# Antibody Fv variants against ribosomal protein mL49

The target is large ribosomal subunit protein mL49 from Agaricomycetes.

Target sequence: MASPTTASIQPLKQLPYLIRRNANSNLPVYTDIRNAGTRHLLNVRNVEGDIDALARDISSSLFPANTSEATKMRIHTIRSRHLVIQGGRWKNEVMDWLQKRGF

Starting Fv, numbered sequentially along each chain: VH: QVQLQQSGPRLVRPSQTLSLTCAISGDSGKAIIKEDSWIRQSPSRGLEWLGRTYLYSSRPNDYAVSVKSRITVNPDTSRNQFTLQLNSVTPEDTALYYCARDVIIDDDGGKEYLDYWGQGTLVTVSS VL: QSALTQPASVSGSPGQSITISCTGTSSDVEFMLFVNWYQQHPDKAPKVLLYEDNKRPSGVSSRFSGSKSGNTASLTISGLQAEDQADYHCSSDGFFGIEVFGGGTKLTVL

Predicted starting complex, target first:
């Protein structure tokens, strides 16, 4: 049976994690720049539920396999509620990825 | 107005298990995230974070590497409490023990610090 | 040895500004993502002064300010007062859910 891309646009309602929007109704995705501008970190903050599952899902599906982006991306967790993404300036890509899942 | 009240023995013999309880009262319904930690303090090592449990969450506990093999932190949501168990103690575990809670109220990234602390329990490990 | 290094002591006179440093080692670069500062008076639990490097909770005086550059965070206390005499601790979150404290700095107001 076909797995149309439209099925991936809507949340499956059974995801093991949840990302709530901030007080300004924006996704909590923030850029954090270190080392005098040479190191860019992207924070997804206040993740509820299984943050390791979120990390795996982003790692496996944000970019197609074998792309430069997929190879460069590093994902870490802090306090089991924040995701830190390194390797590129991917705020729009991460926000789009979350929106497609209903967040 | 969250308050953390500690209880437990003040003297523990070497090789025994140190067990402390932290009871939480005045909890606000507005908190988005609740994290509960044990920290200890000694003159020689200063403050040492020991471990964290996530009340009302399925997240696994986090433990400091230095005690990971000996520590357990247990939440008890029915009593609004959490406990520290530190096995096989030695005199080097003599310290002032604190429980503490980090709560997030703001939607916009929140606060990320130990906001509420217990009164402290001085535990001596000796024969 | 702590992964965050602070000077053991600092002193100043009333009205002066002082700065307390908190430095991570190269193996701890990731621990410096979110630096907090706590003040501790004798026989009391620590109290937060700054979080996320430089943000002040409600009720904390604007005399307390923070900065971070590279692997070094700094707490600055301006207009030093006698009640500022206390121990000061930095902390940072590390990856994999760990948290570390610096060794602490005793501030003496002369």
């Amino acid at each position: 049976m076909a797995s149309p891309t439209t099925a991936s646009i809507q949340p499956l309602k059974q995801l093991p994690y949840l990302i709530r929007r901030n007080a300004n109704s924006n996704l909590p995705v923030y850029t954090d720049i270190r080392n005098a501008g040479t190191r860019h970190l992207l924070n997804v903050r206040n993740v509820e539920g299984d943050i390791d599952a979120l990390a795996r899902d982003i790692s496996s599906s944000l970019f197609p396999a074998n792309t430069s982006e997929a190879t460069k991306m590093r994902i870490h967790t802090i306090r089991s509620r924040h995701l830190v993404i390194q390797g590129g300036r991917w705020k729009n890509e991460v926000m789009d990825w979350l929106q497609k899942r209903g967040f | 107005q969250v308050q953390l009240q500690q209880s437990g023995p003040r003297l523990v013999r070497p090789s025994q298990t140190l067990s402390l309880t932290c009871a939480i009262s005045g909890d606000s319904g507005k908190a988005i995230i609740k994290e509960d930690s044990w920290i200890r303090q000694s003159p020689s090592r200063g403050l040492e974070w020991l471990g964290r449990t996530y009340l009302y969450s399925s997240r696994p506990n986090d433990y400091a590497v230095s005690v990971k093999s000996r520590i357990t932190v247990n939440p008890d949501t029915s009593r609004n409490q959490f406990t520290l168990q530190l096995n096989s103690v030695t005199p080097e575990d003599t310290a002032l023990y604190y429980c503490a809670r980090d709560v997030i109220i703001d939607d916009d990234g929140g606060k990320e610090y130990l906001d509420y602390w217990g009164q402290g329990t001085l535990v001596t490990v000796s024969s | 040895q702590s992964a965050l290094t602070q000077p053991a002591s600092v002193s100043g006179s009333p009205g002066q500004s002082i700065t307390i440093s908190c430095t991570g080692t190269s193996s701890d670069v990731e621990f410096m993502l979110f630096v907090n500062w706590y003040q501790q008076h004798p026989d009391k639990a620590p109290k937060v002064l700054l979080y996320e490097d430089n943000k002040r909770p409600s009720g904390v005086s604007s005399r307390f300010s923070g900065s971070k550059s590279g692997n070094t965070a700094s707490l600055t206390i301006s207009g030093l007062q006698a009640e500022d005499q206390a121990d000061y601790h930095c902390s940072s979150d590390g990856f994999f859910g760990i948290e570390v404290f610096g060794g602490g700095t005793k501030l003496t107001v002369l």

The structures and binding effects described here, however plausible, are computed predictions rather than measurements.

## Variant 1

If we change heavy-chain arginine 59 to leucine, aspartate 107 to glutamine and glutamate 112 to threonine, binding is predicted to suffer. In the starting design, Arg59 rests against target Ser80, Asp107 against target Ala23, and Glu112 meets target Arg81 while hydrogen-bonding to His82. The variant cannot be placed reliably, so we cannot tell which loss matters. The starting sequence remains the working design.

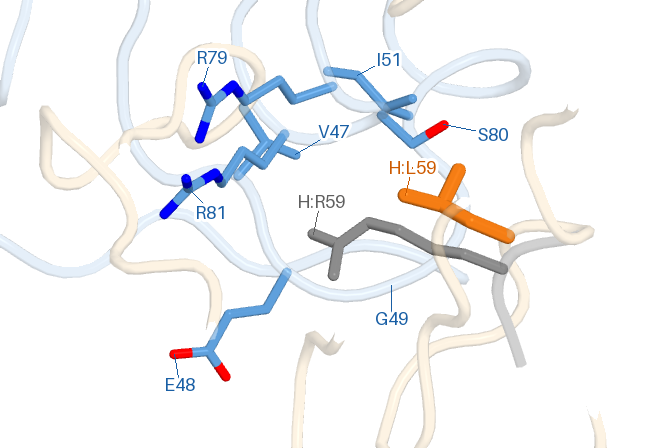
Heavy-chain arginine 59 (gray) to leucine (orange) is overlaid on the earlier pose, with target residues including Arg79 and Ser80 in blue. Only one of the repeated predictions is pictured each time, with dashes for its possible hydrogen bonds; some don't hold up in repeat predictions, and the text doesn't count them.

## Variant 2

With heavy-chain isoleucine 33 to phenylalanine, serine 58 to arginine and aspartate 102 to glutamate, the Fv is expected to bind more tightly. Ile33 has no consistent partner, whereas Phe33 lies against target Ser80 and Arg81, plausibly burying more surface. Glu102 preserves the salt bridge to target Arg79, and position 58 stays unengaged. The pose also moves, costing heavy-chain Glu112 its hydrogen bond, so no single change earns the credit. All three enter the working design.

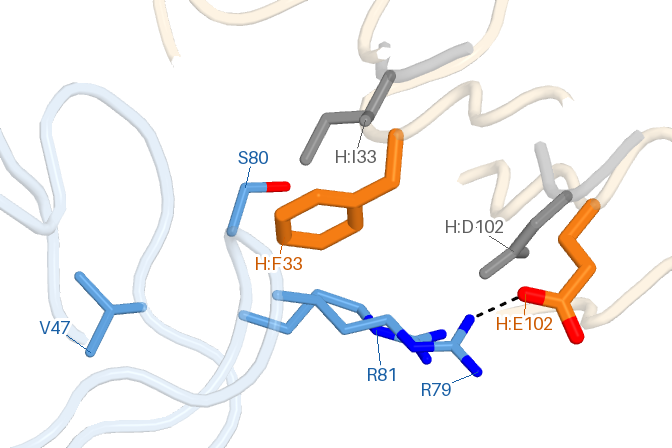
Heavy-chain isoleucine 33 to phenylalanine and aspartate 102 to glutamate appear in the new pose beside target Arg79, Ser80 and Arg81.

## Variant 3

In predicted binding, the variant with light-chain glutamate 30 to tyrosine and phenylalanine 34 to tryptophan is severely impaired. Tyrosine cannot reproduce the salt bridge from Glu30 to target Arg39, and tryptophan may be too bulky where Phe34 meets target Ile78 and His82. No dependable pose emerges to check either idea.

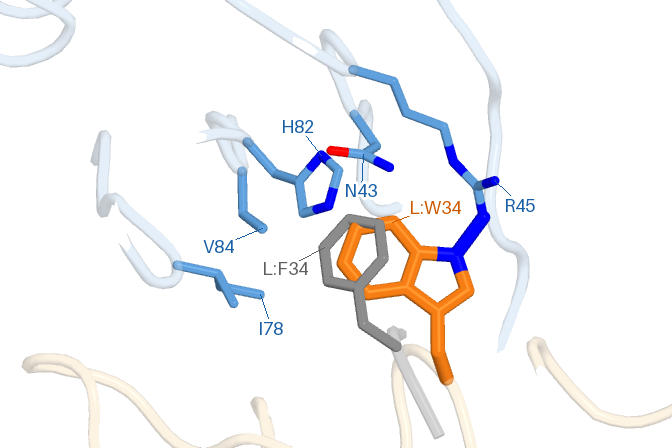
Light-chain phenylalanine 34 to tryptophan is shown with target Arg45, Ile78 and His82.

## Variant 4

Changing heavy-chain glutamate 35 to histidine and light-chain phenylalanine 31 to leucine is modelled as strongly affinity-lowering. Glu35 forms a salt bridge with target Arg79 and a hydrogen bond with Ser80, while Phe31 has no stable contact. The lost negative charge is the likelier culprit, though the variant's placement is uncertain.

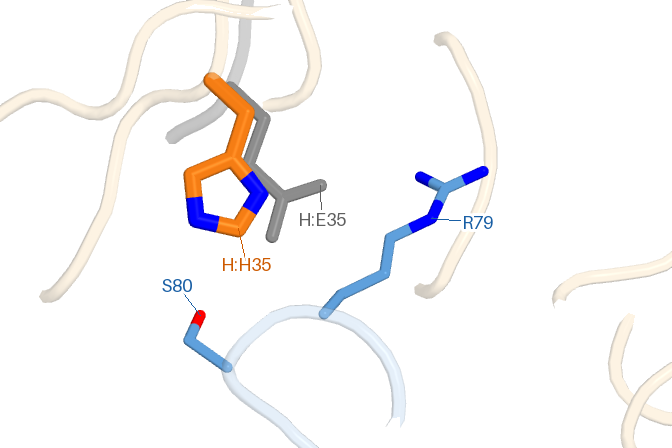
Heavy-chain glutamate 35 to histidine is overlaid on the earlier pose near target Arg79 and Ser80.

## Variant 5

If we change heavy-chain isoleucine 32 to lysine, arginine 52 to glutamate and arginine 59 to tryptophan, binding is expected to be badly compromised. Arg52 sits against target Arg79, so reversing its charge looks attractive. But Ile32 contacts target Glu48, and in the working design Arg59 pairs with target Asp52 and hydrogen-bonds to Thr77 and the Arg79 backbone. Losing that network could outweigh any gain; the model settles on no clear arrangement.

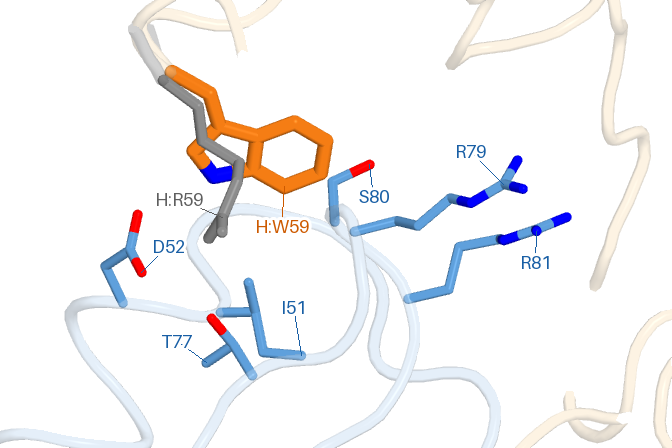
Heavy-chain arginine 59 to tryptophan is overlaid on the earlier pose near target Asp52, Thr77 and Arg79.

## Variant 6

With heavy-chain arginine 52 to lysine and isoleucine 104 to leucine, the Fv is expected to bind far less tightly. Arg52 lies against target Arg79 and Ile104 against target Arg81. Both replacements preserve charge, yet no convincing complex results, suggesting that shape matters at one or both sites.

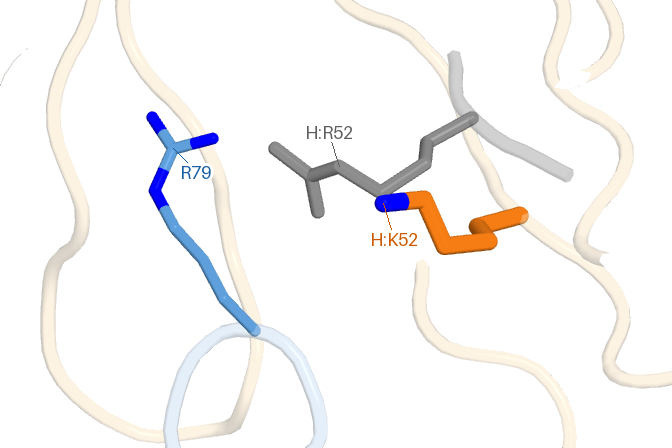
Heavy-chain arginine 52 to lysine is shown beside target Arg79.

## Variant 7

For the variant with heavy-chain arginine 59 to glutamate and light-chain aspartate 93 to methionine, computed binding is greatly impaired. Two salt bridges lose their antibody partner: Arg59 with target Asp52, and Asp93 with target Arg79. Glu59 might also repel Asp52, although there is no trustworthy pose to inspect.

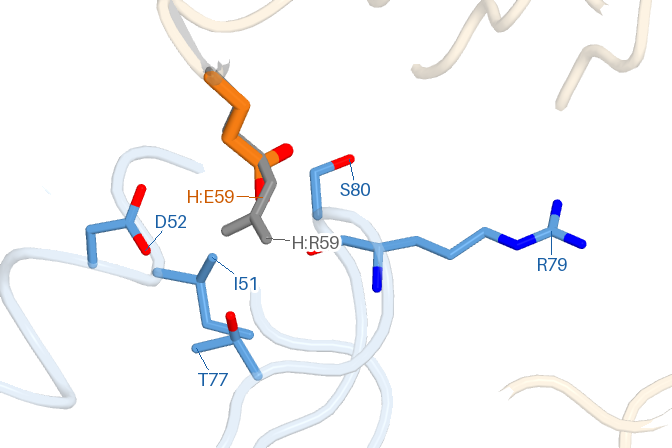
Heavy-chain arginine 59 to glutamate is overlaid on the earlier pose near target Asp52 and Arg79.

## Variant 8

Combining heavy-chain tyrosine 54 to tryptophan with light-chain phenylalanine 31 to threonine and glutamate 52 to tryptophan is predicted to lower affinity sharply. Tyr54 touches target Arg79, Glu52 hydrogen-bonds to target His82, and Phe31 has no regular partner. Two large indoles may crowd these polar sites, but the variant's binding mode is unresolved.

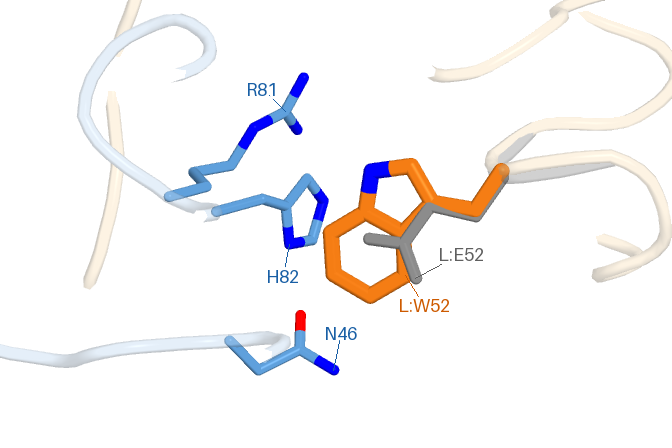
Light-chain glutamate 52 to tryptophan is overlaid on the earlier pose near target Asn46, Arg81 and His82.

## Variant 9

If we change light-chain leucine 33 to phenylalanine and glycine 97 to asparagine, binding is predicted to improve. Leu33 only grazes the target, whereas Phe33 covers target Arg34, Leu41, Ile78 and Val84, a largely hydrophobic strand surface suited to a ring. Where Gly97 makes no lasting contact, Asn97 hydrogen-bonds to the backbone of target Arg79. Either could offset the accompanying loss of heavy-chain contacts with target Ser80. Both join the working design.

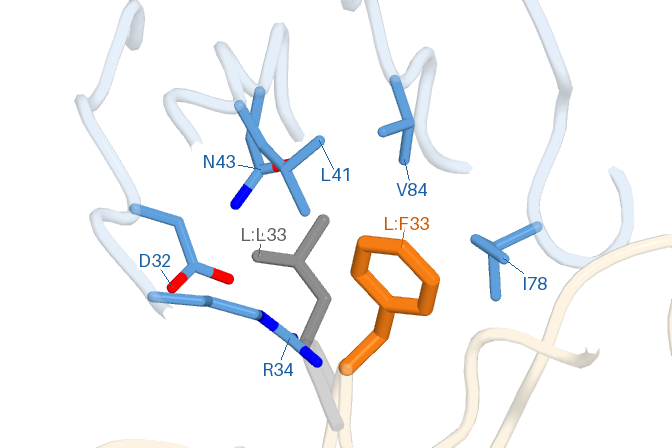
Light-chain leucine 33 to phenylalanine is shown with target Arg34, Leu41, Ile78 and Val84.

## Variant 10

With heavy-chain isoleucine 32 to histidine and glutamate 102 to tyrosine, plus light-chain methionine 32 to glutamate, we expect much weaker binding. Ile32 touches target Glu48, and the Met32 backbone hydrogen-bonds to target Arg34. Glu102 now bridges both target Arg79 and Arg81, making its loss a natural suspect, though the variant yields no reliable geometry.

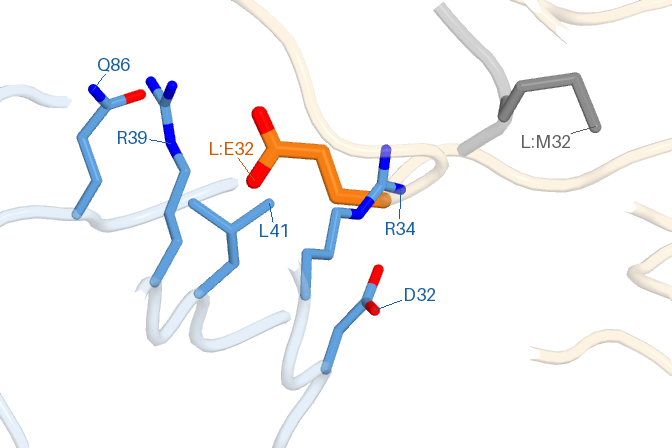
Light-chain methionine 32 to glutamate is overlaid on the earlier pose near target Asp32, Arg34 and Arg39.

## Variant 11

In modelled binding, the variant with heavy-chain glutamate 35 to aspartate and light-chain phenylalanine 95 to proline is impaired. Asp35 loses the salt bridge to target Arg79, presumably for lack of reach. Pro95 gives up the ring's contacts with target His76, Ile78 and Val84, and neighbouring light-chain Phe96 also leaves His76.

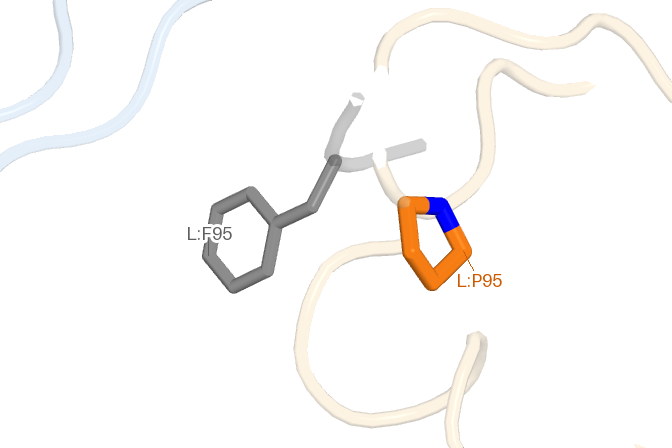
Light-chain phenylalanine 95 to proline is shown with the old Fv overlaid on the new pose.

## Variant 12

Changing heavy-chain phenylalanine 33 to tyrosine and light-chain glutamate 30 to leucine is computed to be strongly affinity-lowering. Tyr33 keeps target Glu48 and Arg81 but loses Asn46 and Val47, and the pose shifts, removing some light-chain hydrophobic contacts. The added hydroxyl may fit this loop poorly. Position 30 has no persistent contact in either model, though its lost charge could still matter.

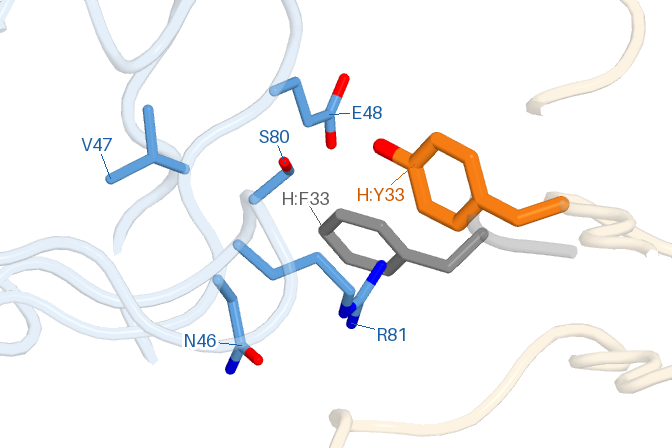
Heavy-chain phenylalanine 33 to tyrosine is shown with target Asn46, Val47, Glu48 and Arg81.

## Variant 13

If we change light-chain glycine 94 to leucine and phenylalanine 96 to asparagine, binding is expected to improve. Leu94, like the glycine, only brushes the target. Position 96 trades contact with target His76 for a backbone-to-backbone hydrogen bond with Thr77, suggesting a better-seated loop. Meanwhile, light-chain Phe31 loses its backbone hydrogen bond but settles against target Arg34 and Leu41. The working design takes both changes.

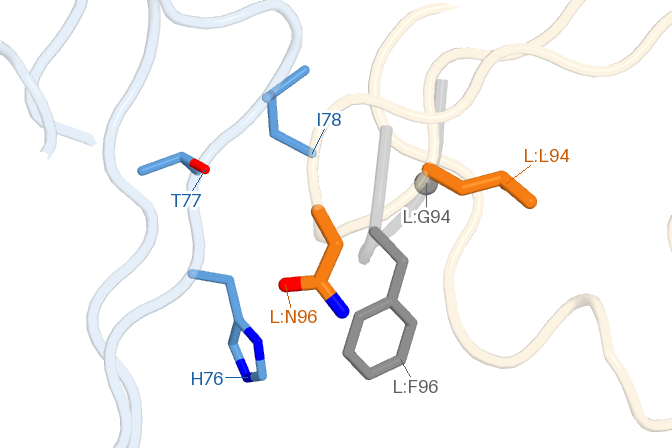
Light-chain glycine 94 to leucine and phenylalanine 96 to asparagine appear beside target His76, Thr77 and Ile78.

## Variant 14

With heavy-chain arginine 52 to glycine, plus light-chain phenylalanine 31 to leucine and phenylalanine 95 to methionine, the Fv is predicted to bind much less tightly. Gly52 loses target Arg79, Leu31 retains only target Arg39, and Met95 exchanges target Ile78 for Leu41. The Fv shifts, and heavy-chain Phe33 leaves target Asn46, Val47 and Glu48. Lost packing apparently outweighs any relief of repulsion between the arginines.

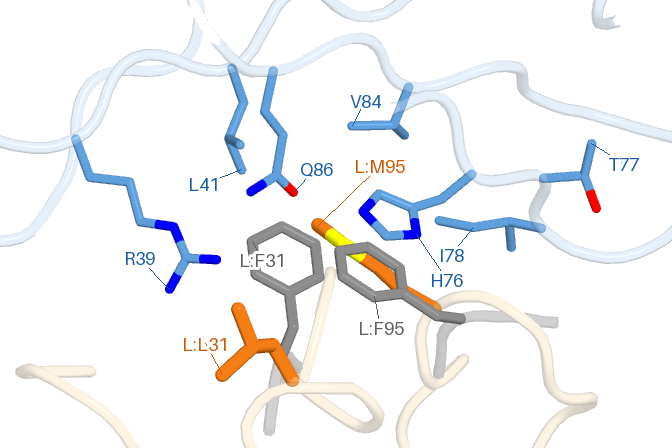
Light-chain phenylalanine 95 to methionine and phenylalanine 31 to leucine appear with target Arg39, Leu41, His76 and Ile78.

## Variant 15

For the variant with heavy-chain isoleucine 104 to valine and light-chain methionine 32 to leucine, predicted binding is improved. Val104 has less contact with target Arg81, and Leu32 keeps the backbone hydrogen bond to target Arg34, so local contacts do not explain the gain. A new salt bridge between light-chain Glu52 and target Arg45 may contribute. Both changes are kept.

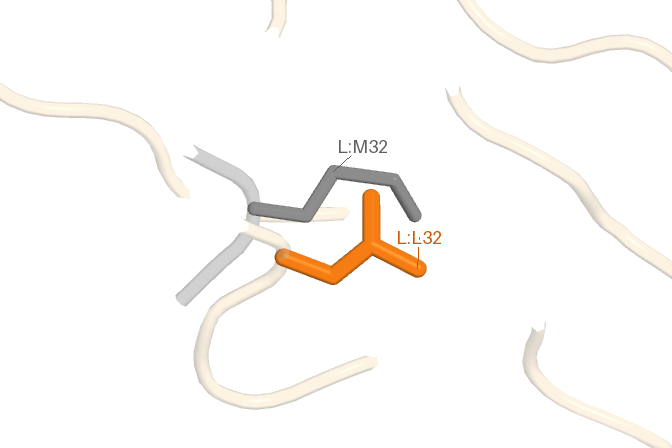
Light-chain methionine 32 to leucine is shown in close-up.

## What the predictions favor

Variant 15, which also carries the changes from variants 2, 9 and 13, is the best design overall. Its interface is confidently modelled, and its predicted binding is far better than at the start.

Final Fv: VH: QVQLQQSGPRLVRPSQTLSLTCAISGDSGKAIFKEDSWIRQSPSRGLEWLGRTYLYSRRPNDYAVSVKSRITVNPDTSRNQFTLQLNSVTPEDTALYYCAREVVIDDDGGKEYLDYWGQGTLVTVSS VL: QSALTQPASVSGSPGQSITISCTGTSSDVEFLFFVNWYQQHPDKAPKVLLYEDNKRPSGVSSRFSGSKSGNTASLTISGLQAEDQADYHCSSDLFNNIEVFGGGTKLTVL

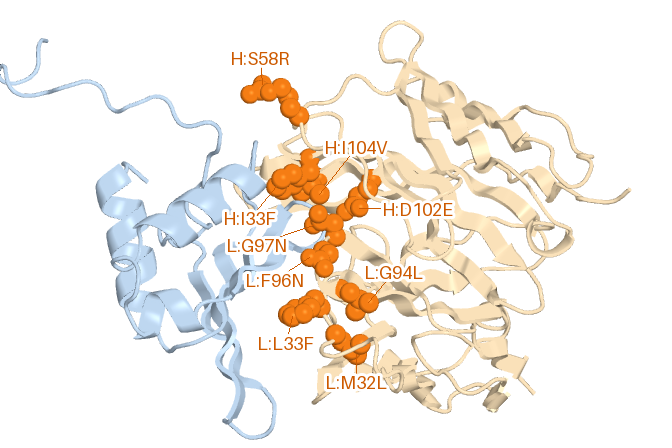
The final complex shows the target in pale blue, the Fv in pale orange and the changed side chains as orange spheres.

The predictions favor acids around target Arg79 and Arg81: heavy-chain Glu35 and Glu102 reach both, while light-chain Asp93 and Glu99 pair with Arg79. Further out, heavy-chain Arg59 complements target Asp52, and light-chain Glu30 and Glu52 complement target Arg39 and Arg45.

They also favor phenylalanines at light-chain 31, 33, 34 and 95, spread over the strands bearing target Leu41, Ile78 and Val84, and at heavy-chain 33 against the target's Asn46–Glu48 loop. Light-chain Asn96 and Asn97 add hydrogen bonds to the target backbone around Thr77.

Most changes come with companions that could share the blame, so the cautions are tentative. The models argue against removing or shortening the central acids, replacing heavy-chain Arg52 or Arg59, giving up those phenylalanines, or introducing tryptophan at the contacts tried.